# Refining a minibinder against RsmD, swap by swap

Target, the bacterial 16S rRNA methyltransferase RsmD: MRIIAGKFKKAKLISVKSRNTRPTTDFLKEVIFSVLGDCEDKHTLDLYAGSGSLGLEALSRGAKTAVFVDMSENSIKAIKANLQKLNCAEICRIHKKKVAPYLKFESGNFDFIFVDPPYNKDLINPTVELIFNNHLLTENGKIIIERSKNETLKTEWSCYKIYDKDYGDSAVTLLANKIKE

Starting binder, 68 residues: QRSLEEILEEIEEFFEEFDELKENVAEERENGEYEEYAEMSDEEFDQLMDEAFRDLAEIFLAKLRERQ

In silico complex, binder last:
């Protein structure tokens, strides 16, 4: 797995091998960041971070900070190794926590929140609900969801979808902050 | 305001970046990093990459218009 663009372009990331995780392909990363556009000066949150691939891609493309949340010790080790390799630890924070408890007590605001949990574990809808209910997005913030195409979002969020497309067995969904009425 | 030369350079960069992406995905397929890709025929993989190109090109063109 490699960084696709930006100041860390072509850097090979230390990956996490687990039956419960699926690494994002370079294709899905390019889709996500093509739709997001400019990452300059953005504050980012990488939930279910794995190796930190999405948060690190955002940093490479100009993001100001990245916070990584994962419960797996192997994920945390990989994230730390990748931050050291890229010399970017000073603008990052790492939390070894389950995502739901983390979100309940987080009070910051993020421009991009990545949600890439293990497929088909019913983690997406509770995670997105906590993000909205705890007001964790900036005014123009976006939630970026990588999911199985067979996982459905709550229908009440359909009006916040700014992108929703299937890619093989995967899907990419972007939700705008619900401030936009 | 953009010159024609600046627009053409961005288009060339888009094609170069897509070619690199395609090579990376092909390498992941060859290495068996994803079972789904490893089991695809060459025709199925080419169709996937053609669909990816179309989707990314549409996003690129929309962004190009917005930048003015």

The site combines a hydrophobic patch, around target F27, V31 and V35, with charged residues such as R2, K9, D26 and K165. The binder's first helix lays L21 against target D26, F27 and E30 and forms salt bridges with R2 and K9. Its third helix covers the patch with A52, L56 and I59.

All structures and binding effects described here come from prediction, and none has been measured in a laboratory. Swaps are always in the binder, and each design is compared with the current lead, the best design up to that point.

## 1. N24I

At first pass, N24I is predicted to help binding greatly. In the first helix, N24 only grazes target R2 and D26, whereas isoleucine packs against target R2 and I4. A branched hydrocarbon probably suits I4 and the aliphatic stem of R2 better than a polar amide does. Binder E17 also gains contacts, including a salt bridge with target R61. This design becomes the current lead.

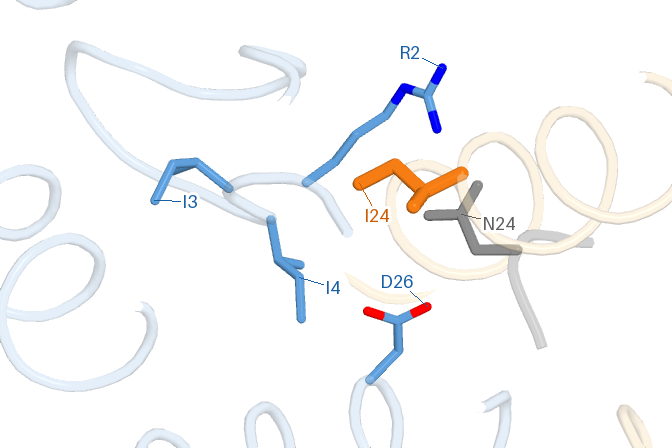
N24I beside target R2, I3, I4 and D26, with the old side chain gray, the new one orange and target residues blue. Each close-up shows one of several predicted models, with close polar atoms joined by dashes; the discussion ignores those that don't recur across predictions.

## 2. Y37H

For Y37H, the computed call is worse. In the second helix, Y37 packs on target P23, while histidine finds no lasting contact. Aromatic rings stack well on proline, and the smaller, more polar imidazole may be a poor substitute. Y37 stays.

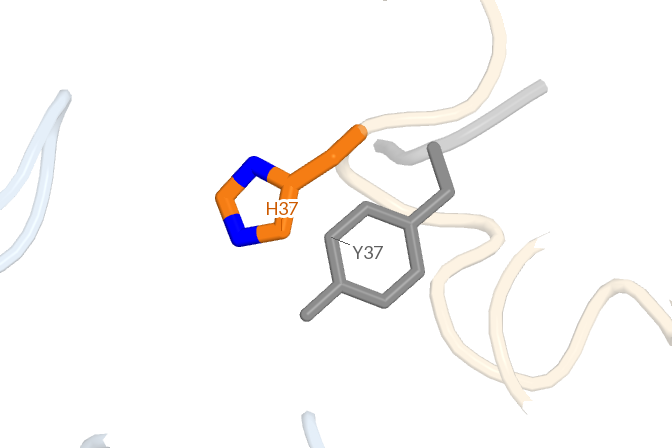
Y37H, with the old binder laid onto the new pose and no target residue near enough to draw.

## 3. V25M

As a result of V25M, predicted affinity increases. Valine at this first-helix position brushes target D26, and methionine brushes F27 as well. The longer, flexible side chain may reach the edge of the hydrophobic patch, though such light contact is only a partial explanation. Nearby, binder L21 regains packing on target F27. M25 joins the current lead.

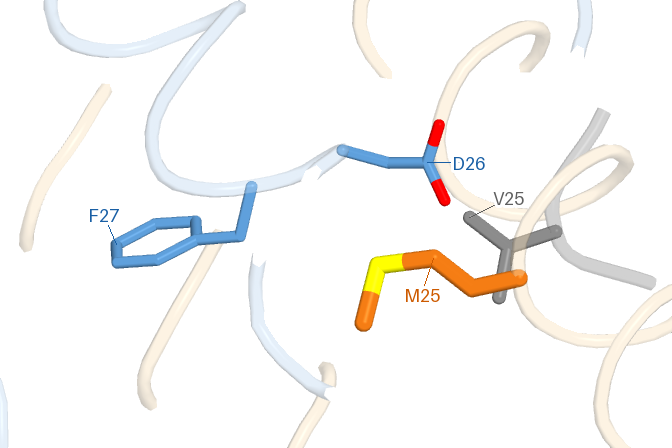
V25M with target D26 and F27.

## 4. I24R

I24R is expected to weaken the complex severely. Isoleucine packs on target R2 and I4, but with arginine the binder can no longer be placed reliably, so there are no new contacts to read. A plausible cause is that the swap puts a positive charge beside R2 while removing a compact hydrophobic partner for I4. I24 is kept.

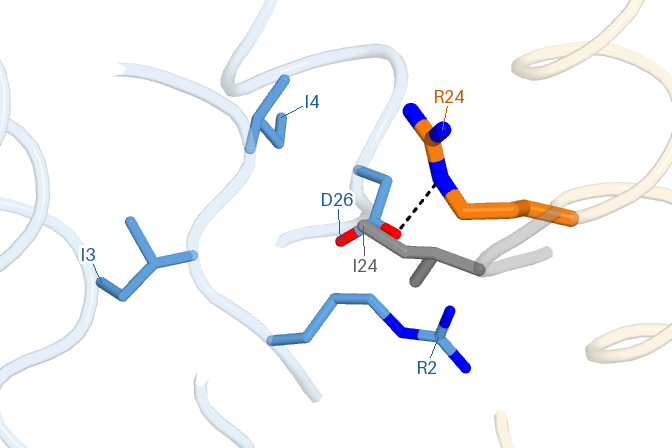
I24R with target R2, I3, I4 and D26.

## 5. M25V/E28Q

The model's output for M25V/E28Q is impaired binding. Valine gives up methionine's light contacts with target D26 and F27. One turn along the helix, Q28 replaces a like-charge pairing with target D26 by a hydrogen bond. That looks attractive, yet the pair loses. The return to valine could be responsible, given design 3, but the effect of E28Q is not isolated. Neither swap is adopted.

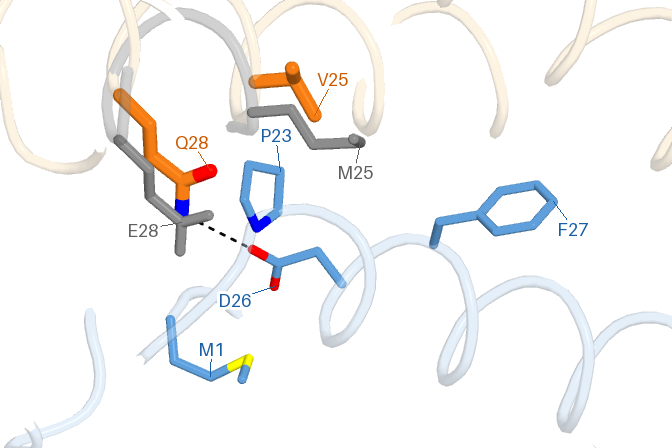
M25V/E28Q with target M1, P23, D26 and F27.

## 6. S3T

The S3T variant probably binds about as strongly, by the model's estimate. Position 3 lies in a loop at the binder's N-terminus, where neither residue holds a contact with the target. S3 remains.

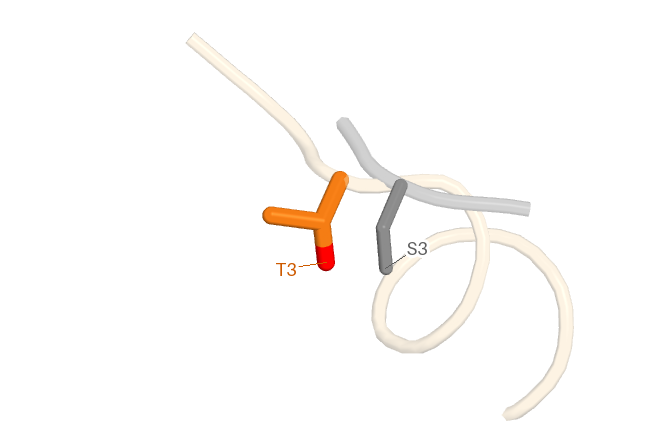
S3T, with no target residue close enough to show.

## 7. E23M

On a quick pass, E23M seems binding-neutral in the prediction. E23, in the first helix, only skims target R2, and methionine makes no stable contact, so there appears to be little to lose or gain. The current lead stands.

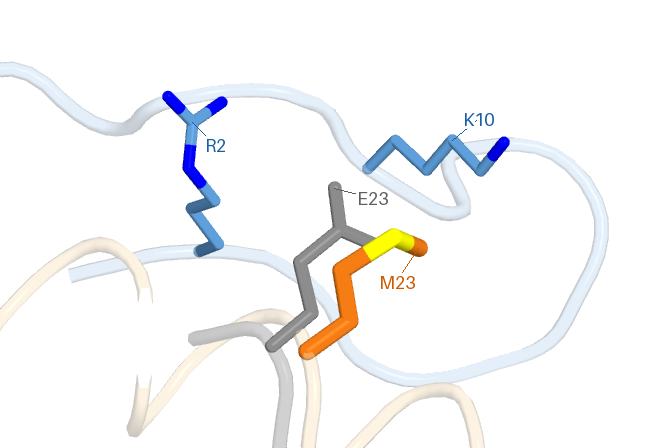
E23M with target R2 and K10.

## 8. E17Y/E33Y

The computed verdict on E17Y/E33Y is far worse. In the first helix, E17 packs on target A5 and E30 and forms a salt bridge with R61, while the loop residue E33 just reaches target M1. With both tyrosines, no dependable binding arrangement emerges. Trading the R61 salt bridge for a bulky ring is the likelier culprit, but the two swaps cannot be separated. Both glutamates stay.

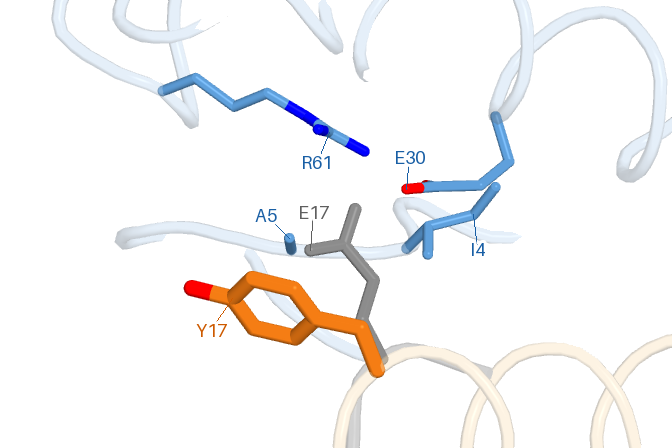
E17Y with target I4, A5, E30 and R61.

## 9. N31E/L48F

With N31E/L48F, modelled affinity rises. Neither original residue holds a contact with the target. Now E31, in the first helix, forms salt bridges with target R2 and K12, and F48, in the third, packs on target P23, T24 and F27. Binder M25 also gains packing on P23, and binder E23 a salt bridge with target K10.

Both swaps make chemical sense: an acid meets basic residues, and a large ring reaches a surface that leucine misses. The credit belongs to the pair, which enters the current lead.

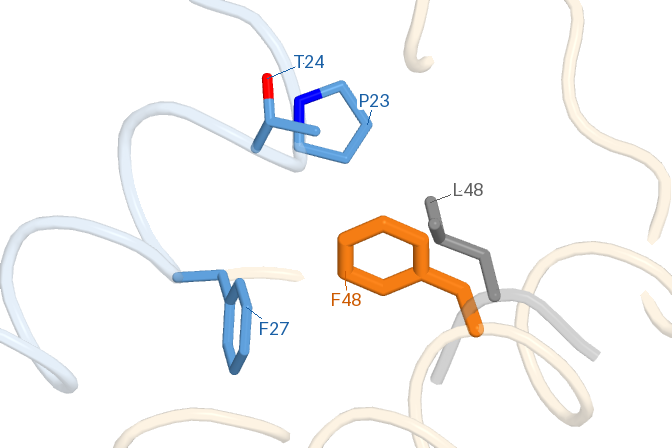
L48F with target P23, T24 and F27.

## 10. K63N

K63N is expected to leave the complex about as stable as before. Late in the third helix, K63 packs on target V35 and hydrogen-bonds to its backbone. Asparagine bonds to the backbone of target S34 instead, so one polar contact may stand in for another. K63 is retained.

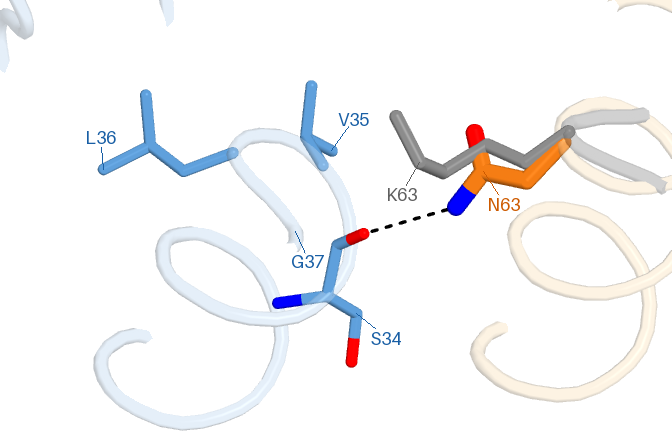
K63N with target S34, V35, L36 and G37.

## 11. E28S

For E28S, the model reports poorer binding. Serine removes the like-charge pairing with target D26 and only lightly touches R2 and D26. Elsewhere, binder E27 loses its salt bridge with target R2, and binder Y37 its packing on R22. These shifts may matter, as may serine's weaker preference for helices. As in design 5, a design that removes the apparent repulsion fares worse. E28 stays.

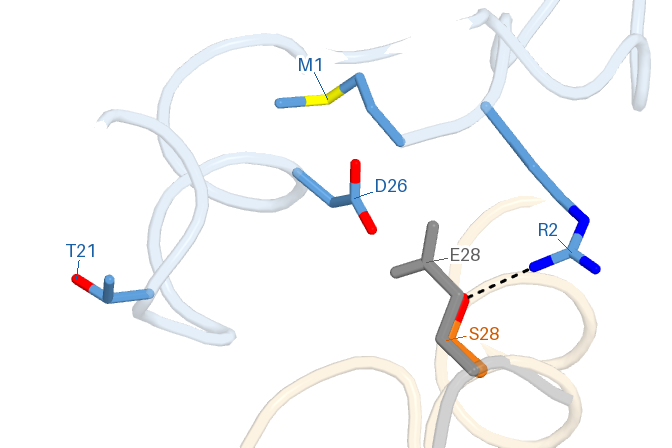
E28S with target M1, R2, T21 and D26.

## 12. M25F/F48L

The M25F/F48L variant is predicted to bind much less strongly. F25 packs on target D26 and F27, where methionine packs on P23 and D26. L48 loses all of phenylalanine's packing on target P23, T24 and F27, and binder E17 loses its packing too. A ring at 25 apparently cannot replace the ring at 48, though either swap could contribute to the drop. The current lead is unchanged.

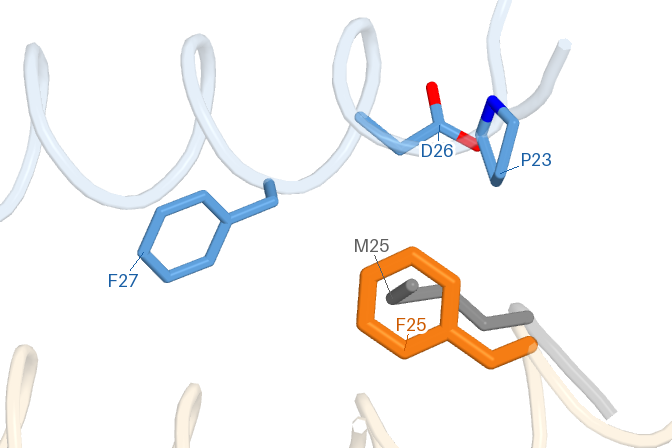
M25F with target P23, D26 and F27.

## 13. E9A

E9A looks binding-neutral in the model. Position 9 is in the first helix but away from the interface, and neither side chain engages the target. The swap is not carried forward.

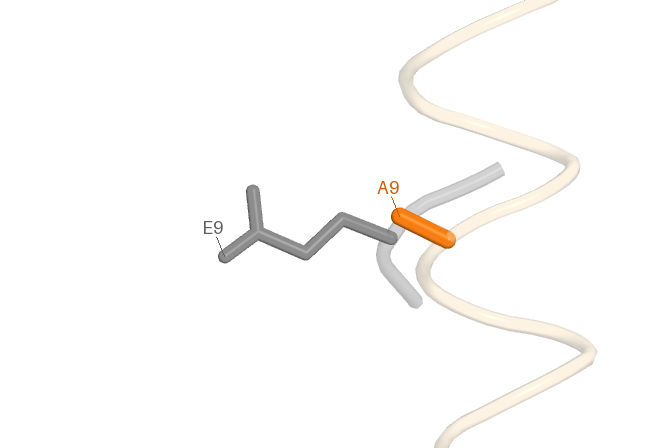
E9A, with no target residue within drawing range.

## 14. Y34W

For Y34W, the predicted call is no real difference. The loop residue Y34 packs on target T21 and hydrogen-bonds to the backbone of M1. Tryptophan keeps the packing but loses the bond, and binder E36, Y37 and M40 shed contacts as well. The contacts do not explain why these losses cost so little. Y34 stays.

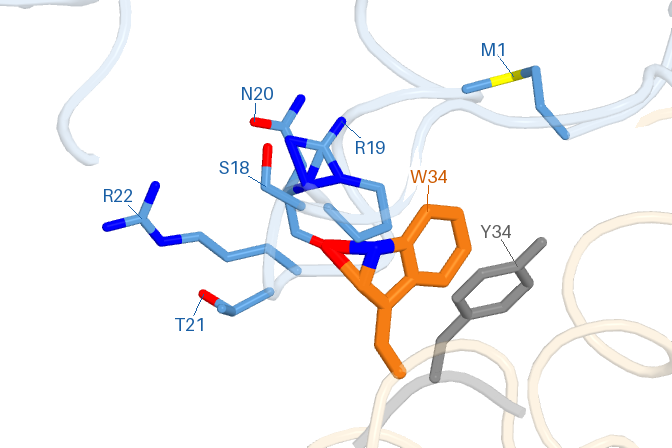
Y34W with target M1, S18, R19, N20, T21 and R22.

## 15. E13R

After E13R, computed affinity holds. Neither residue makes a steady target contact from this first-helix position, which probably explains why even a charge reversal is tolerated. E13 remains.

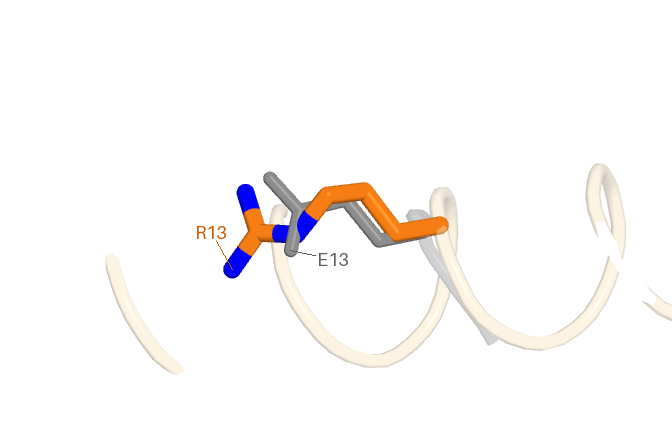
E13R, with no target residue near enough to appear.

## 16. Y34Q

Y34Q is expected to leave the complex essentially as strong. Like tryptophan, glutamine keeps the packing on target T21 and loses the hydrogen bond to M1. Together, the two designs suggest that this loop position needs neither that bond nor an aromatic ring. The current lead keeps Y34.

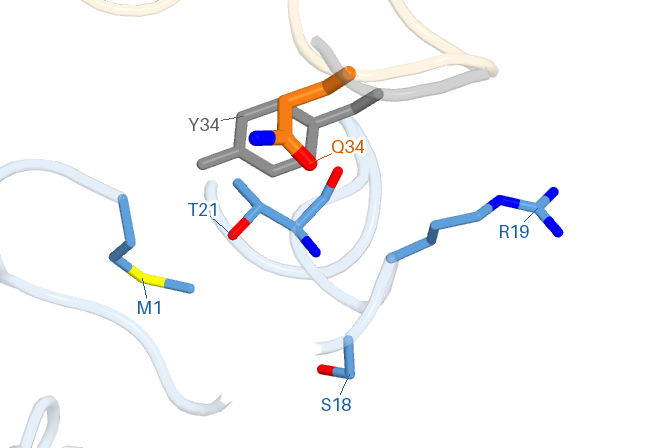
Y34Q with target M1, S18, R19 and T21.

## The resulting design

The best design overall is design 9, which carries N24I/V25M/N31E/L48F. It is predicted to bind far better than the starting binder, and its interface is modelled with confidence.

Final sequence: QRSLEEILEEIEEFFEEFDELKEIMAEEREEGEYEEYAEMSDEEFDQFMDEAFRDLAEIFLAKLRERQ

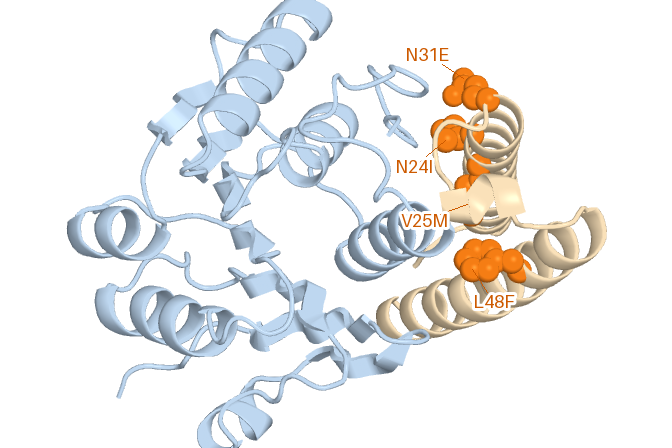
The final complex, with the target pale blue, the binder pale orange and side chains that differ from the start as orange spheres.

## What this target wants from a binder

The predictions favor hydrophobic packing bordered by acidic side chains. The clearest single gain is a branched hydrophobe at binder position 24, against target R2 and I4. Around target P23 and F27, they favor methionine over valine at 25, tyrosine over histidine at 37, and phenylalanine at 48, although F48 is only tested alongside other swaps. Binder L21, A52, L56 and I59 complete the packing but are never varied.

At the border, binder E17, E20, E23, E27 and E31 pair with target R61, K9, K10, R2 and K12, and binder D55 and E58 pair with target K165. These contacts suggest keeping acids there, though none is shown to be essential alone.

The predictions argue against arginine at 24, against serine at 28 despite the like charge it removes, and against the combinations E17Y/E33Y, M25F/F48L and M25V/E28Q. Binder positions 3, 9, 13, 23, 34 and 63 tolerate the swaps tried, with no predicted gain.